User: The target is the polar-differentiation response regulator DivK from Herbaspirillum, or possibly one domain of it.

Target sequence: MDSLPARSGGAGKEDENVASKGKDKTVLVVEDHEDSRELLCEILEHSGLSVIAAANGIEAIERMQSQVPSVVLTDMSMPRMDGIELARYIKSHDRYGHIPVALISANLPAASAHFPEISAFLLKPCSVDHLLSTVAQLLR

Starting minibinder, 73 residues: PGPLVREVQGLLYFRVEIGADDADRALLRLFIRAFRALRELSALDRAGADPARQEELYQEIARLIAEIRRRMQ

What is the site like?

Reply: The target offers hydrophobic side chains (Leu39, Leu40, Ile43, Val128, Leu131, Leu132), acidic ones (Asp35, Glu38, Glu42, Glu45), His46 and a loop from Lys124 to Ser127. All structures and outcomes here are computed, with nothing measured in a lab. Each mutant is built on and compared with the reference, meaning the best design so far.

User: What does Gly19→Glu + Arg39→Glu + Ala43→Val do to the binder?

Reply: Arg39, in helix 2, forms salt bridges with target Glu42 and Glu45. Loop residue Gly19 grazes target Ser36, and Ala43 has no lasting contact. The mutant scores far below the reference and cannot be placed reliably. Repulsion between the new Glu39 and the target's acids is a likely cause, though that mutation is not tested alone.

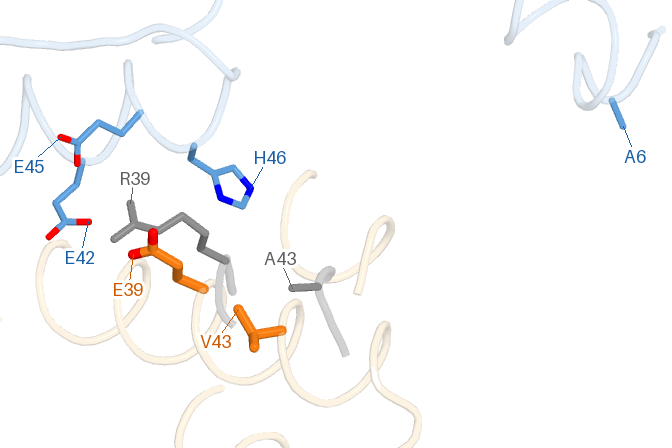
Arg39→Glu + Ala43→Val, with old side chains gray, new ones orange, and target Glu42, Glu45 and His46 blue. Dashes in these pictures mark polar contacts in a single prediction; the description keeps to bonds found in a majority of the models.

User: What about Gly19→Gln + Ile32→Arg + Leu38→Thr?

Reply: In helix 2, Ile32 rests against target Asp35, Glu38 and Leu39, and Leu38 brushes target His46. Gly19 lies by target Ser36. This scores far below the reference, with no dependable binding mode. Arginine might seem to suit the acids, but it probably replaces isoleucine's compact hydrophobic packing poorly.

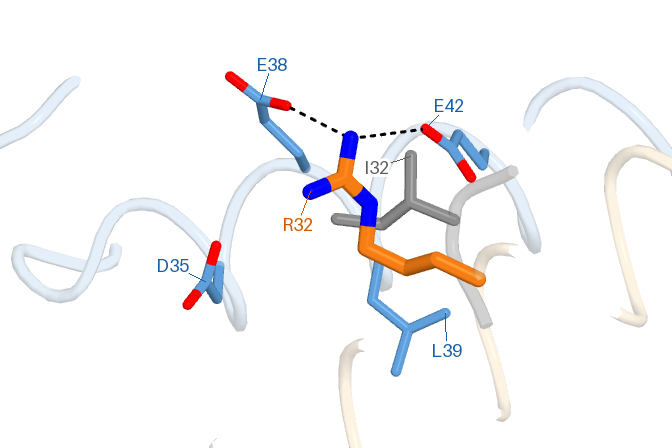
Ile32→Arg beside target Asp35, Glu38, Leu39 and Glu42.

User: And Ile32→Tyr + Arg36→Tyr + Ala47→Ser?

Reply: A turn beyond Ile32 and its contact with target Leu39, binder Arg36 pairs with target Glu38 and Glu42. Ala47 has no stable contact. The score falls far below the reference, and the placement is uncertain. Tyrosine cannot form those salt bridges and may be too bulky at binder position 32.

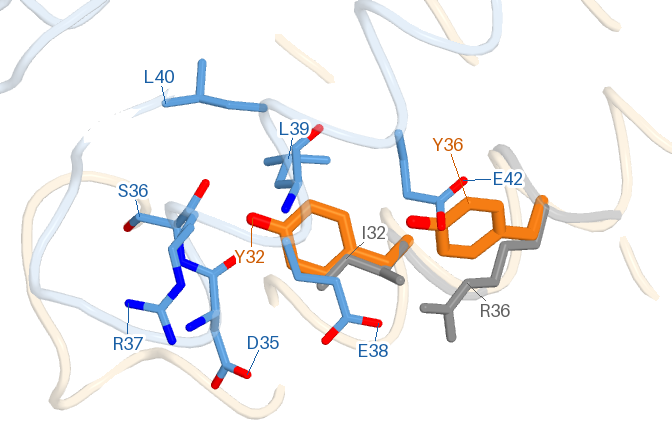
Ile32→Tyr + Arg36→Tyr, overlaid on the reference pose, near target Asp35, Glu38, Leu39 and Glu42.

User: How does Leu11→Gln + Ile32→Lys + Ala47→Lys fare?

Reply: Only Ile32 steadily touches the target, at Asp35, Glu38 and Leu39. The mutant scores far below the reference, again without a trustworthy pose. Losing hydrophobic packing there could explain it, though Gln11 might also disturb the binder's fold.

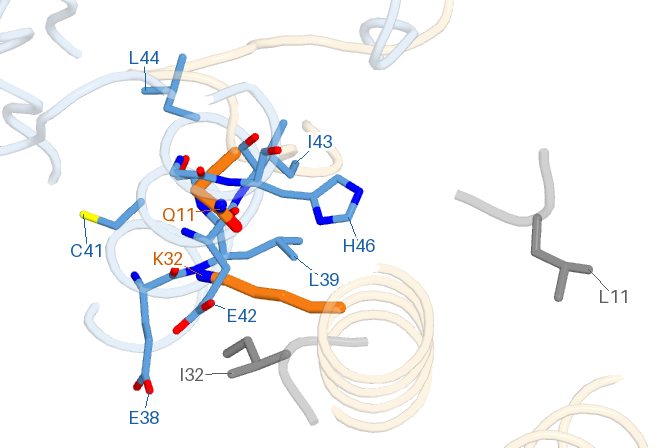
Ile32→Lys + Leu11→Gln, overlaid on the reference pose, with target residues Glu38 to His46.

User: What happens with Gln9→Glu + Phe14→Gly + Leu28→Ile?

Reply: In helix 1, Gln9 touches target Val128 and Phe14 has no regular partner. Leu28, in helix 2, meets target Asp35. Scoring far above the reference, this mutant replaces it. Glu9 hydrogen-bonds to target His46, Ile28 adds target Leu39, and binder Tyr13 now lies against target His46, Val128 and Leu132. Fuller coverage of the hydrophobic patch probably helps, but no single mutation can take the credit.

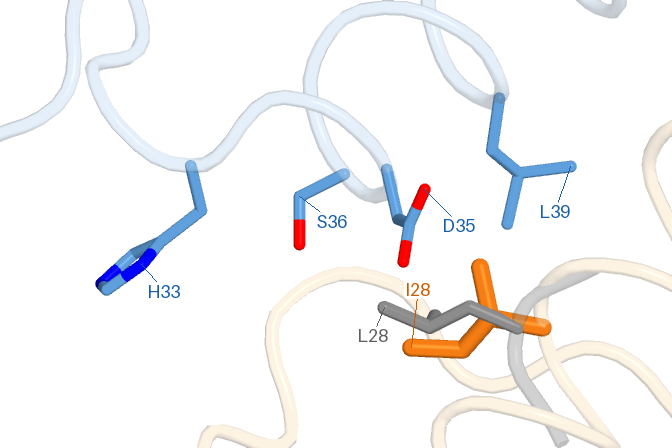
Leu28→Ile with target His33, Asp35, Ser36 and Leu39.

User: And Ile32→Lys + Phe35→Val + Arg36→Tyr?

Reply: Along helix 2, Ile32 and Phe35 share target Leu39, Phe35 also covers target Ile43, and Arg36 bridges target Glu38 and Glu42. The mutant scores far below the reference. No reliable complex emerges, plausibly because packing and charge pairing are lost together.

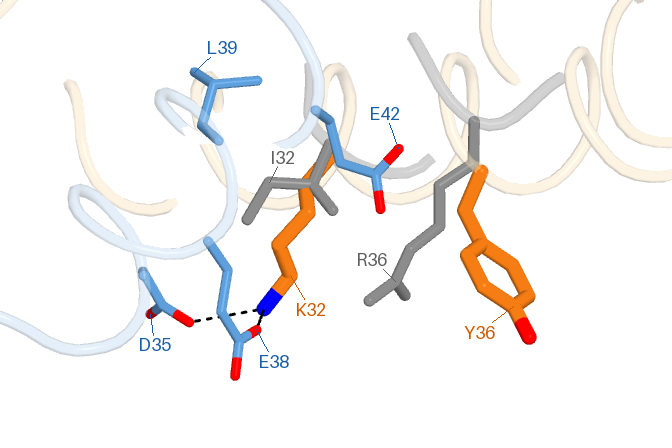
Ile32→Lys + Arg36→Tyr facing target Asp35, Glu38, Leu39 and Glu42.

User: What about Glu17→Val + Phe35→Tyr + Ser42→Lys?

Reply: Phe35 sits on target Leu39 and Ile43. Loop residue Glu17 skims target Pro125 and Cys126, as Ser42 does target His46. The result scores far below the reference. Tyr35 adds target Glu42 and His46, but the binder shifts, and its Tyr13, Val16 and Ile18 lose target His46, Val128 and Ile43, respectively. The added hydroxyl may not fit without displacing the binder.

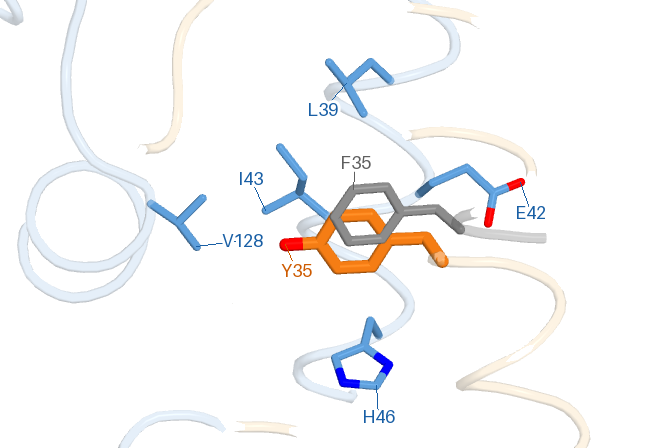
Phe35→Tyr among target Leu39, Glu42, Ile43 and His46.

User: How does Ile18→Val + Asp21→Glu + Ile28→Leu compare?

Reply: Loop residue Ile18 nestles among target Leu40, Ile43, Cys126, Val128 and Leu131, with a backbone hydrogen bond to Cys126. Asp21 pairs with target Lys124, and Ile28 touches target Asp35 and Leu39. The mutant scores about level with the reference, which stays. Val18 keeps only target Leu40 and Cys126, Glu21 loses the salt bridge, and Leu28 loses target Leu39. The backbone bond survives, which may explain the tolerance.

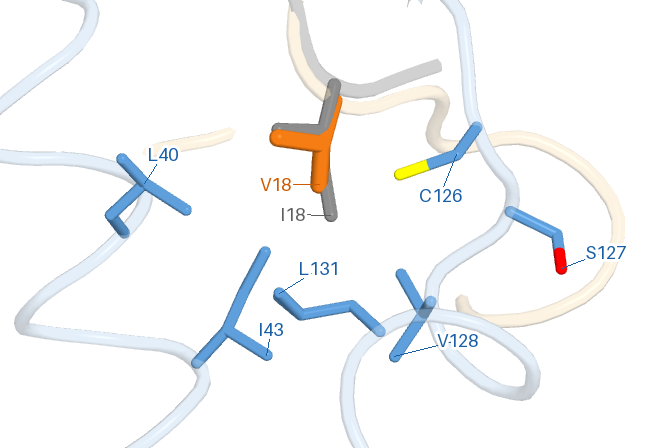
Ile18→Val with target Leu40, Ile43, Cys126, Val128 and Leu131.

User: And Tyr13→Leu + Arg25→His + Ile32→Met?

Reply: Tyr13 covers target His46, Val128 and Leu132, Arg25 forms a salt bridge with target Asp35, and Ile32 meets target Asp35, Glu38 and Leu39. This one scores far below the reference. Leu13 reaches only target Val128 and Asp129, His25 trades the salt bridge for a hydrogen bond, and Met32 swaps target Asp35 for Glu42. Several losses probably add up.

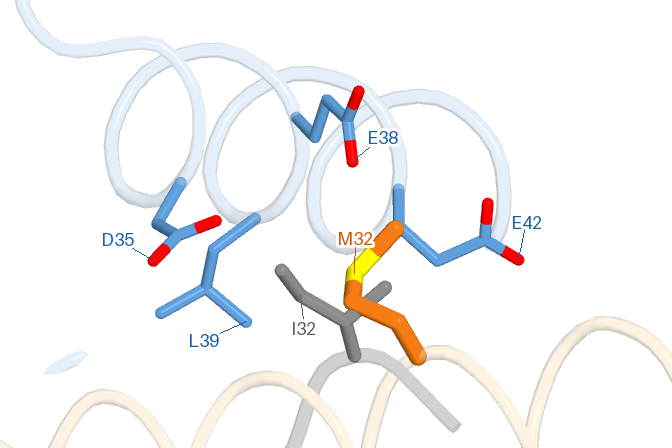
Ile32→Met against target Asp35, Glu38, Leu39 and Glu42.

User: What does Glu17→Asp + Gly19→Glu + Phe35→Leu do?

Reply: Glu17 and Gly19 lightly touch the target's loop, while Phe35 covers target Leu39 and Ile43. The score is essentially unchanged, so the reference remains. Leu35 contacts target Glu42, Ile43 and His46, suggesting that another hydrophobic residue can serve. Asp17 meets target Pro125. Glu19 pairs with target Lys124 but approaches target Glu31 and Asp75, so attraction and repulsion may cancel.

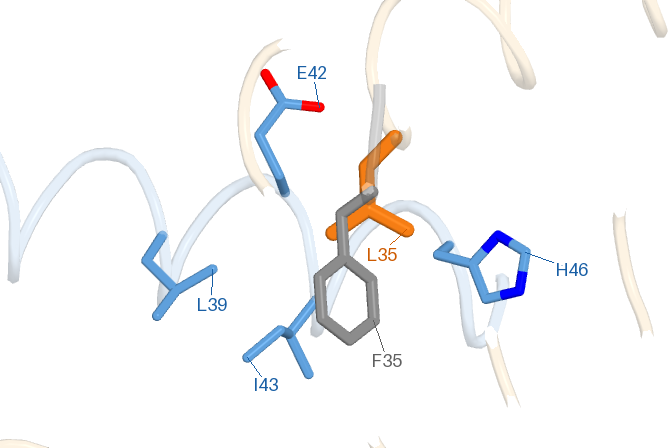
Phe35→Leu near target Leu39, Glu42, Ile43 and His46.

User: What about Val16→Met + Phe31→Asn + Ile32→Ala?

Reply: Loop residue Val16 touches target Val128, while Phe31 and Ile32 both press on target Leu39. The mutant scores far below the reference. All three new residues reach that leucine, but target Asp35 loses its packing with binder position 32 and its salt bridge with binder Arg25. Asparagine and alanine probably bury the leucine less well.

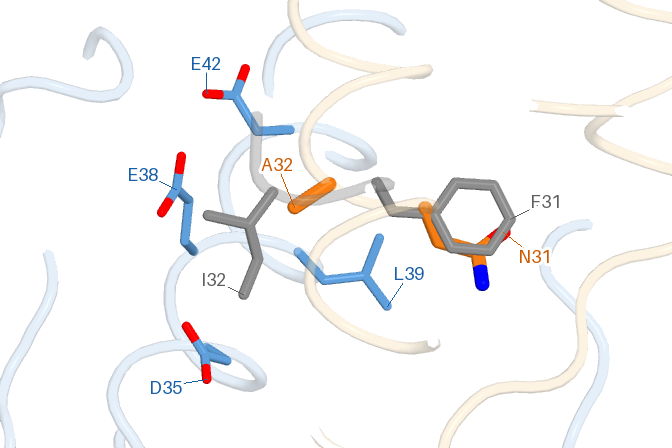
Ile32→Ala + Phe31→Asn beside target Asp35, Glu38, Leu39 and Glu42.

User: And Gly10→Ser + Val16→Leu + Ala23→Met?

Reply: Only Val16 has a consistent partner, target Val128. This scores above the reference and takes its place. Leu16 spans target Leu39, Ile43 and Val128, while Ser10 and Met23 make no lasting contact. Leucine's longer reach is the likeliest reason, though it is not isolated.

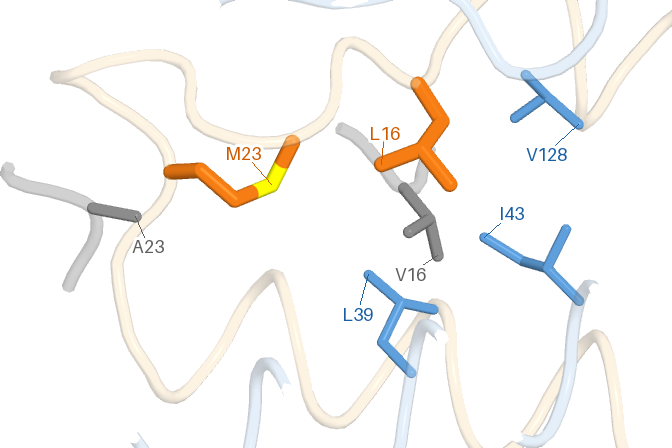
Val16→Leu + Ala23→Met with target Leu39, Ile43 and Val128.

User: How does Tyr13→Leu + Tyr58→Met + Arg69→Lys fare?

Reply: Tyr13 lies on target Val128 and Leu132, and the other two are in helix 3, off the interface. The score drops below the reference. Leu13 loses target Leu132, and binder Ile18 loses packing against target Ile43 and Cys126. Leucine seems too short to replace the ring, although helix 3 effects remain possible.

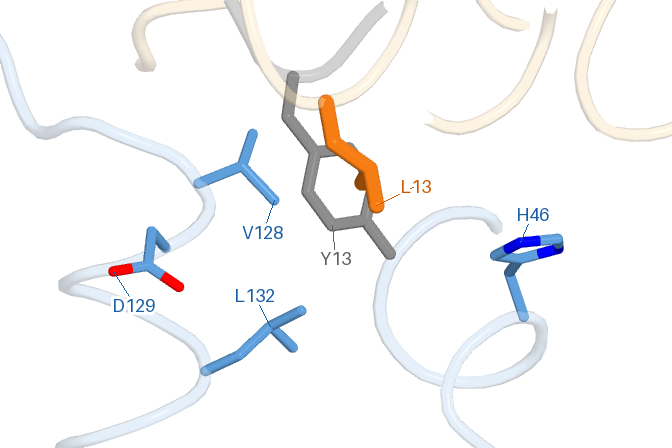
Tyr13→Leu near target His46, Val128, Asp129 and Leu132.

User: What happens with Glu17→Phe + Gly19→Gln + Pro51→Asp?

Reply: Glu17 rests on target Pro125, Gly19 grazes target Lys124 and Pro125, and Pro51 in helix 3 has no stable contact. Together the mutations score far below the reference. Phe17 adds target Ser127, but binder Ile18 loses packing with target Ile43 and Cys126, as does binder Glu9 with target His46. Larger neighbors may pull Ile18 out of position.

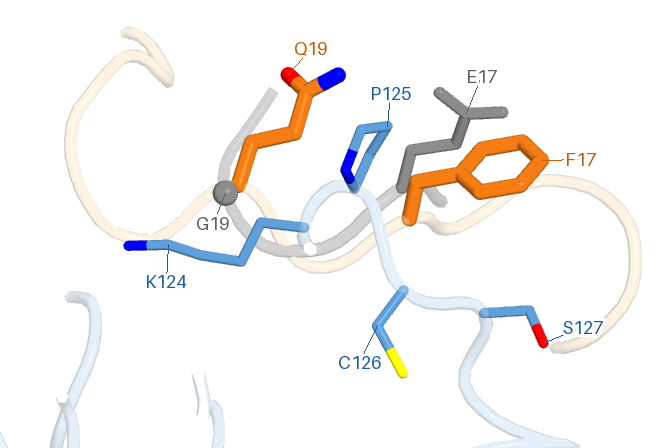
Glu17→Phe + Gly19→Gln along target Lys124 to Ser127.

User: And Glu17→Ile + Ile28→Leu + Ala66→Leu?

Reply: Glu17 touches target Pro125, Ile28 meets target Asp35 and Leu39, and Ala66 is outside the interface. The mutant scores below the reference. Ile17 keeps its partner, but Leu28 loses target Leu39 and binder Ile18 loses target Ile43. Thinner packing may be responsible, yet Ile28→Leu also appears in a mutant that scores level, so it cannot simply take the blame.

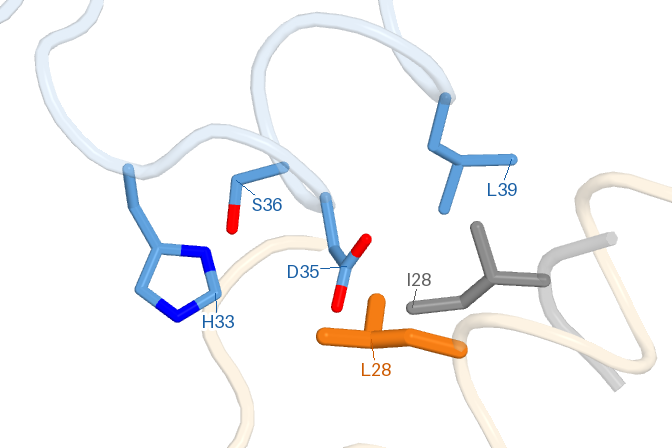
Ile28→Leu with target His33, Asp35, Ser36 and Leu39.

User: What about Asp21→Pro + Ala62→Lys + Met72→Gln?

Reply: In this reference, neither loop residue Asp21 nor the two helix 3 residues steadily touch the target. The mutant scores above the reference and succeeds it. The new residues also lack partners, while binder Phe31 regains target Leu39 and binder Glu9 loses packing against target His46. The contacts do not explain the gain, though proline might stiffen the loop.

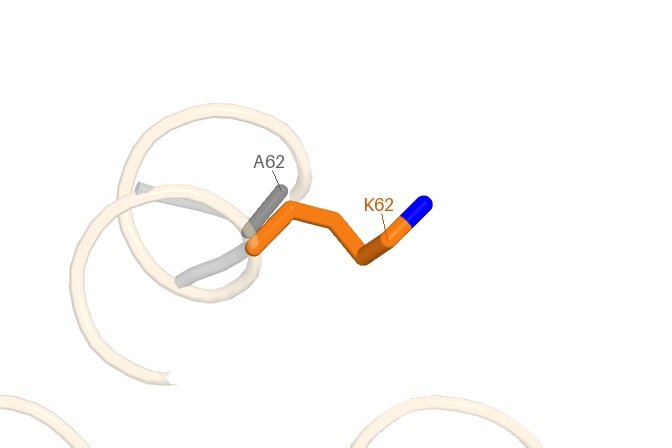
Ala62→Lys, with the old binder overlaid on the new pose and no target residue close enough to draw.

User: How does Arg29→Ser + Leu38→Ile + Arg46→Lys compare?

Reply: In helix 2, Arg29 forms salt bridges with target Asp35 and Glu38, Leu38 touches target His46, and Arg46 has no regular partner. This scores below the reference. Ile38 keeps its contact, but Ser29 holds neither acid, making lost charge pairing the likely cost.

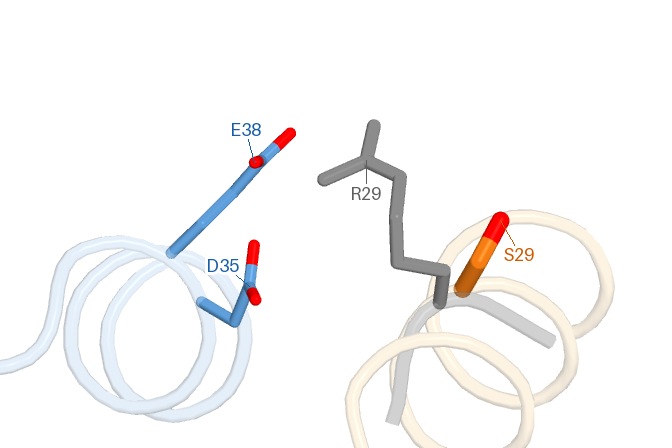
Arg29→Ser opposite target Asp35 and Glu38.

User: Which design is best overall?

Reply: It carries Gln9→Glu + Phe14→Gly + Leu28→Ile, then Gly10→Ser + Val16→Leu + Ala23→Met, then Asp21→Pro + Ala62→Lys + Met72→Gln. It scores far above the start, with a confidently predicted interface.

Final sequence: PGPLVREVESLLYGRLEIGAPDMDRALIRLFIRAFRALRELSALDRAGADPARQEELYQEIKRLIAEIRRRQQ

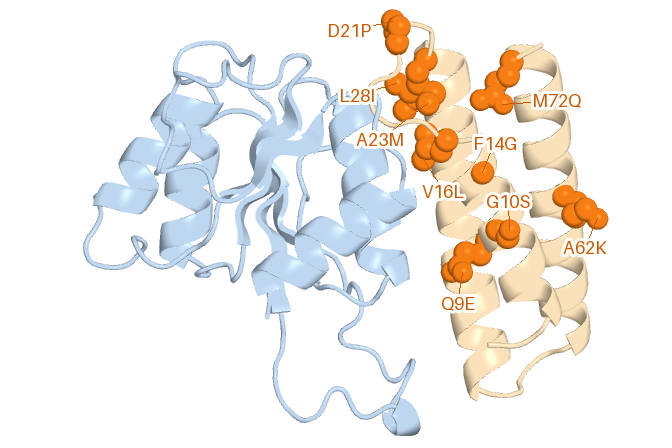
The final complex, with the target pale blue, the binder pale orange and side chains that differ from the start as orange spheres.

User: What does this target want from a binder?

Reply: The predictions favor a hydrophobic center edged with positive charge, although grouped mutations leave each position's role an inference.

On the binder, they favor Tyr13 over target Val128 and Leu132, Leu16 across target Leu39, Ile43 and Val128, and a branched hydrophobic residue at 18 whose backbone bonds to target Cys126. Binder Ile28, Phe31, Ile32 and Phe35 enclose target Leu39, with leucine apparently tolerated at 35. Binder arginines 25, 29, 36 and 39 match the target's row of Asp35, Glu38, Glu42 and Glu45, while binder Glu9 and Leu38 engage target His46.

The predictions disfavor replacing binder Ile32, since every mutant doing so scores far below its reference. They also argue against removing those arginines, or giving the binder leucine at 13, tyrosine at 35 or hydrophobic residues at 17.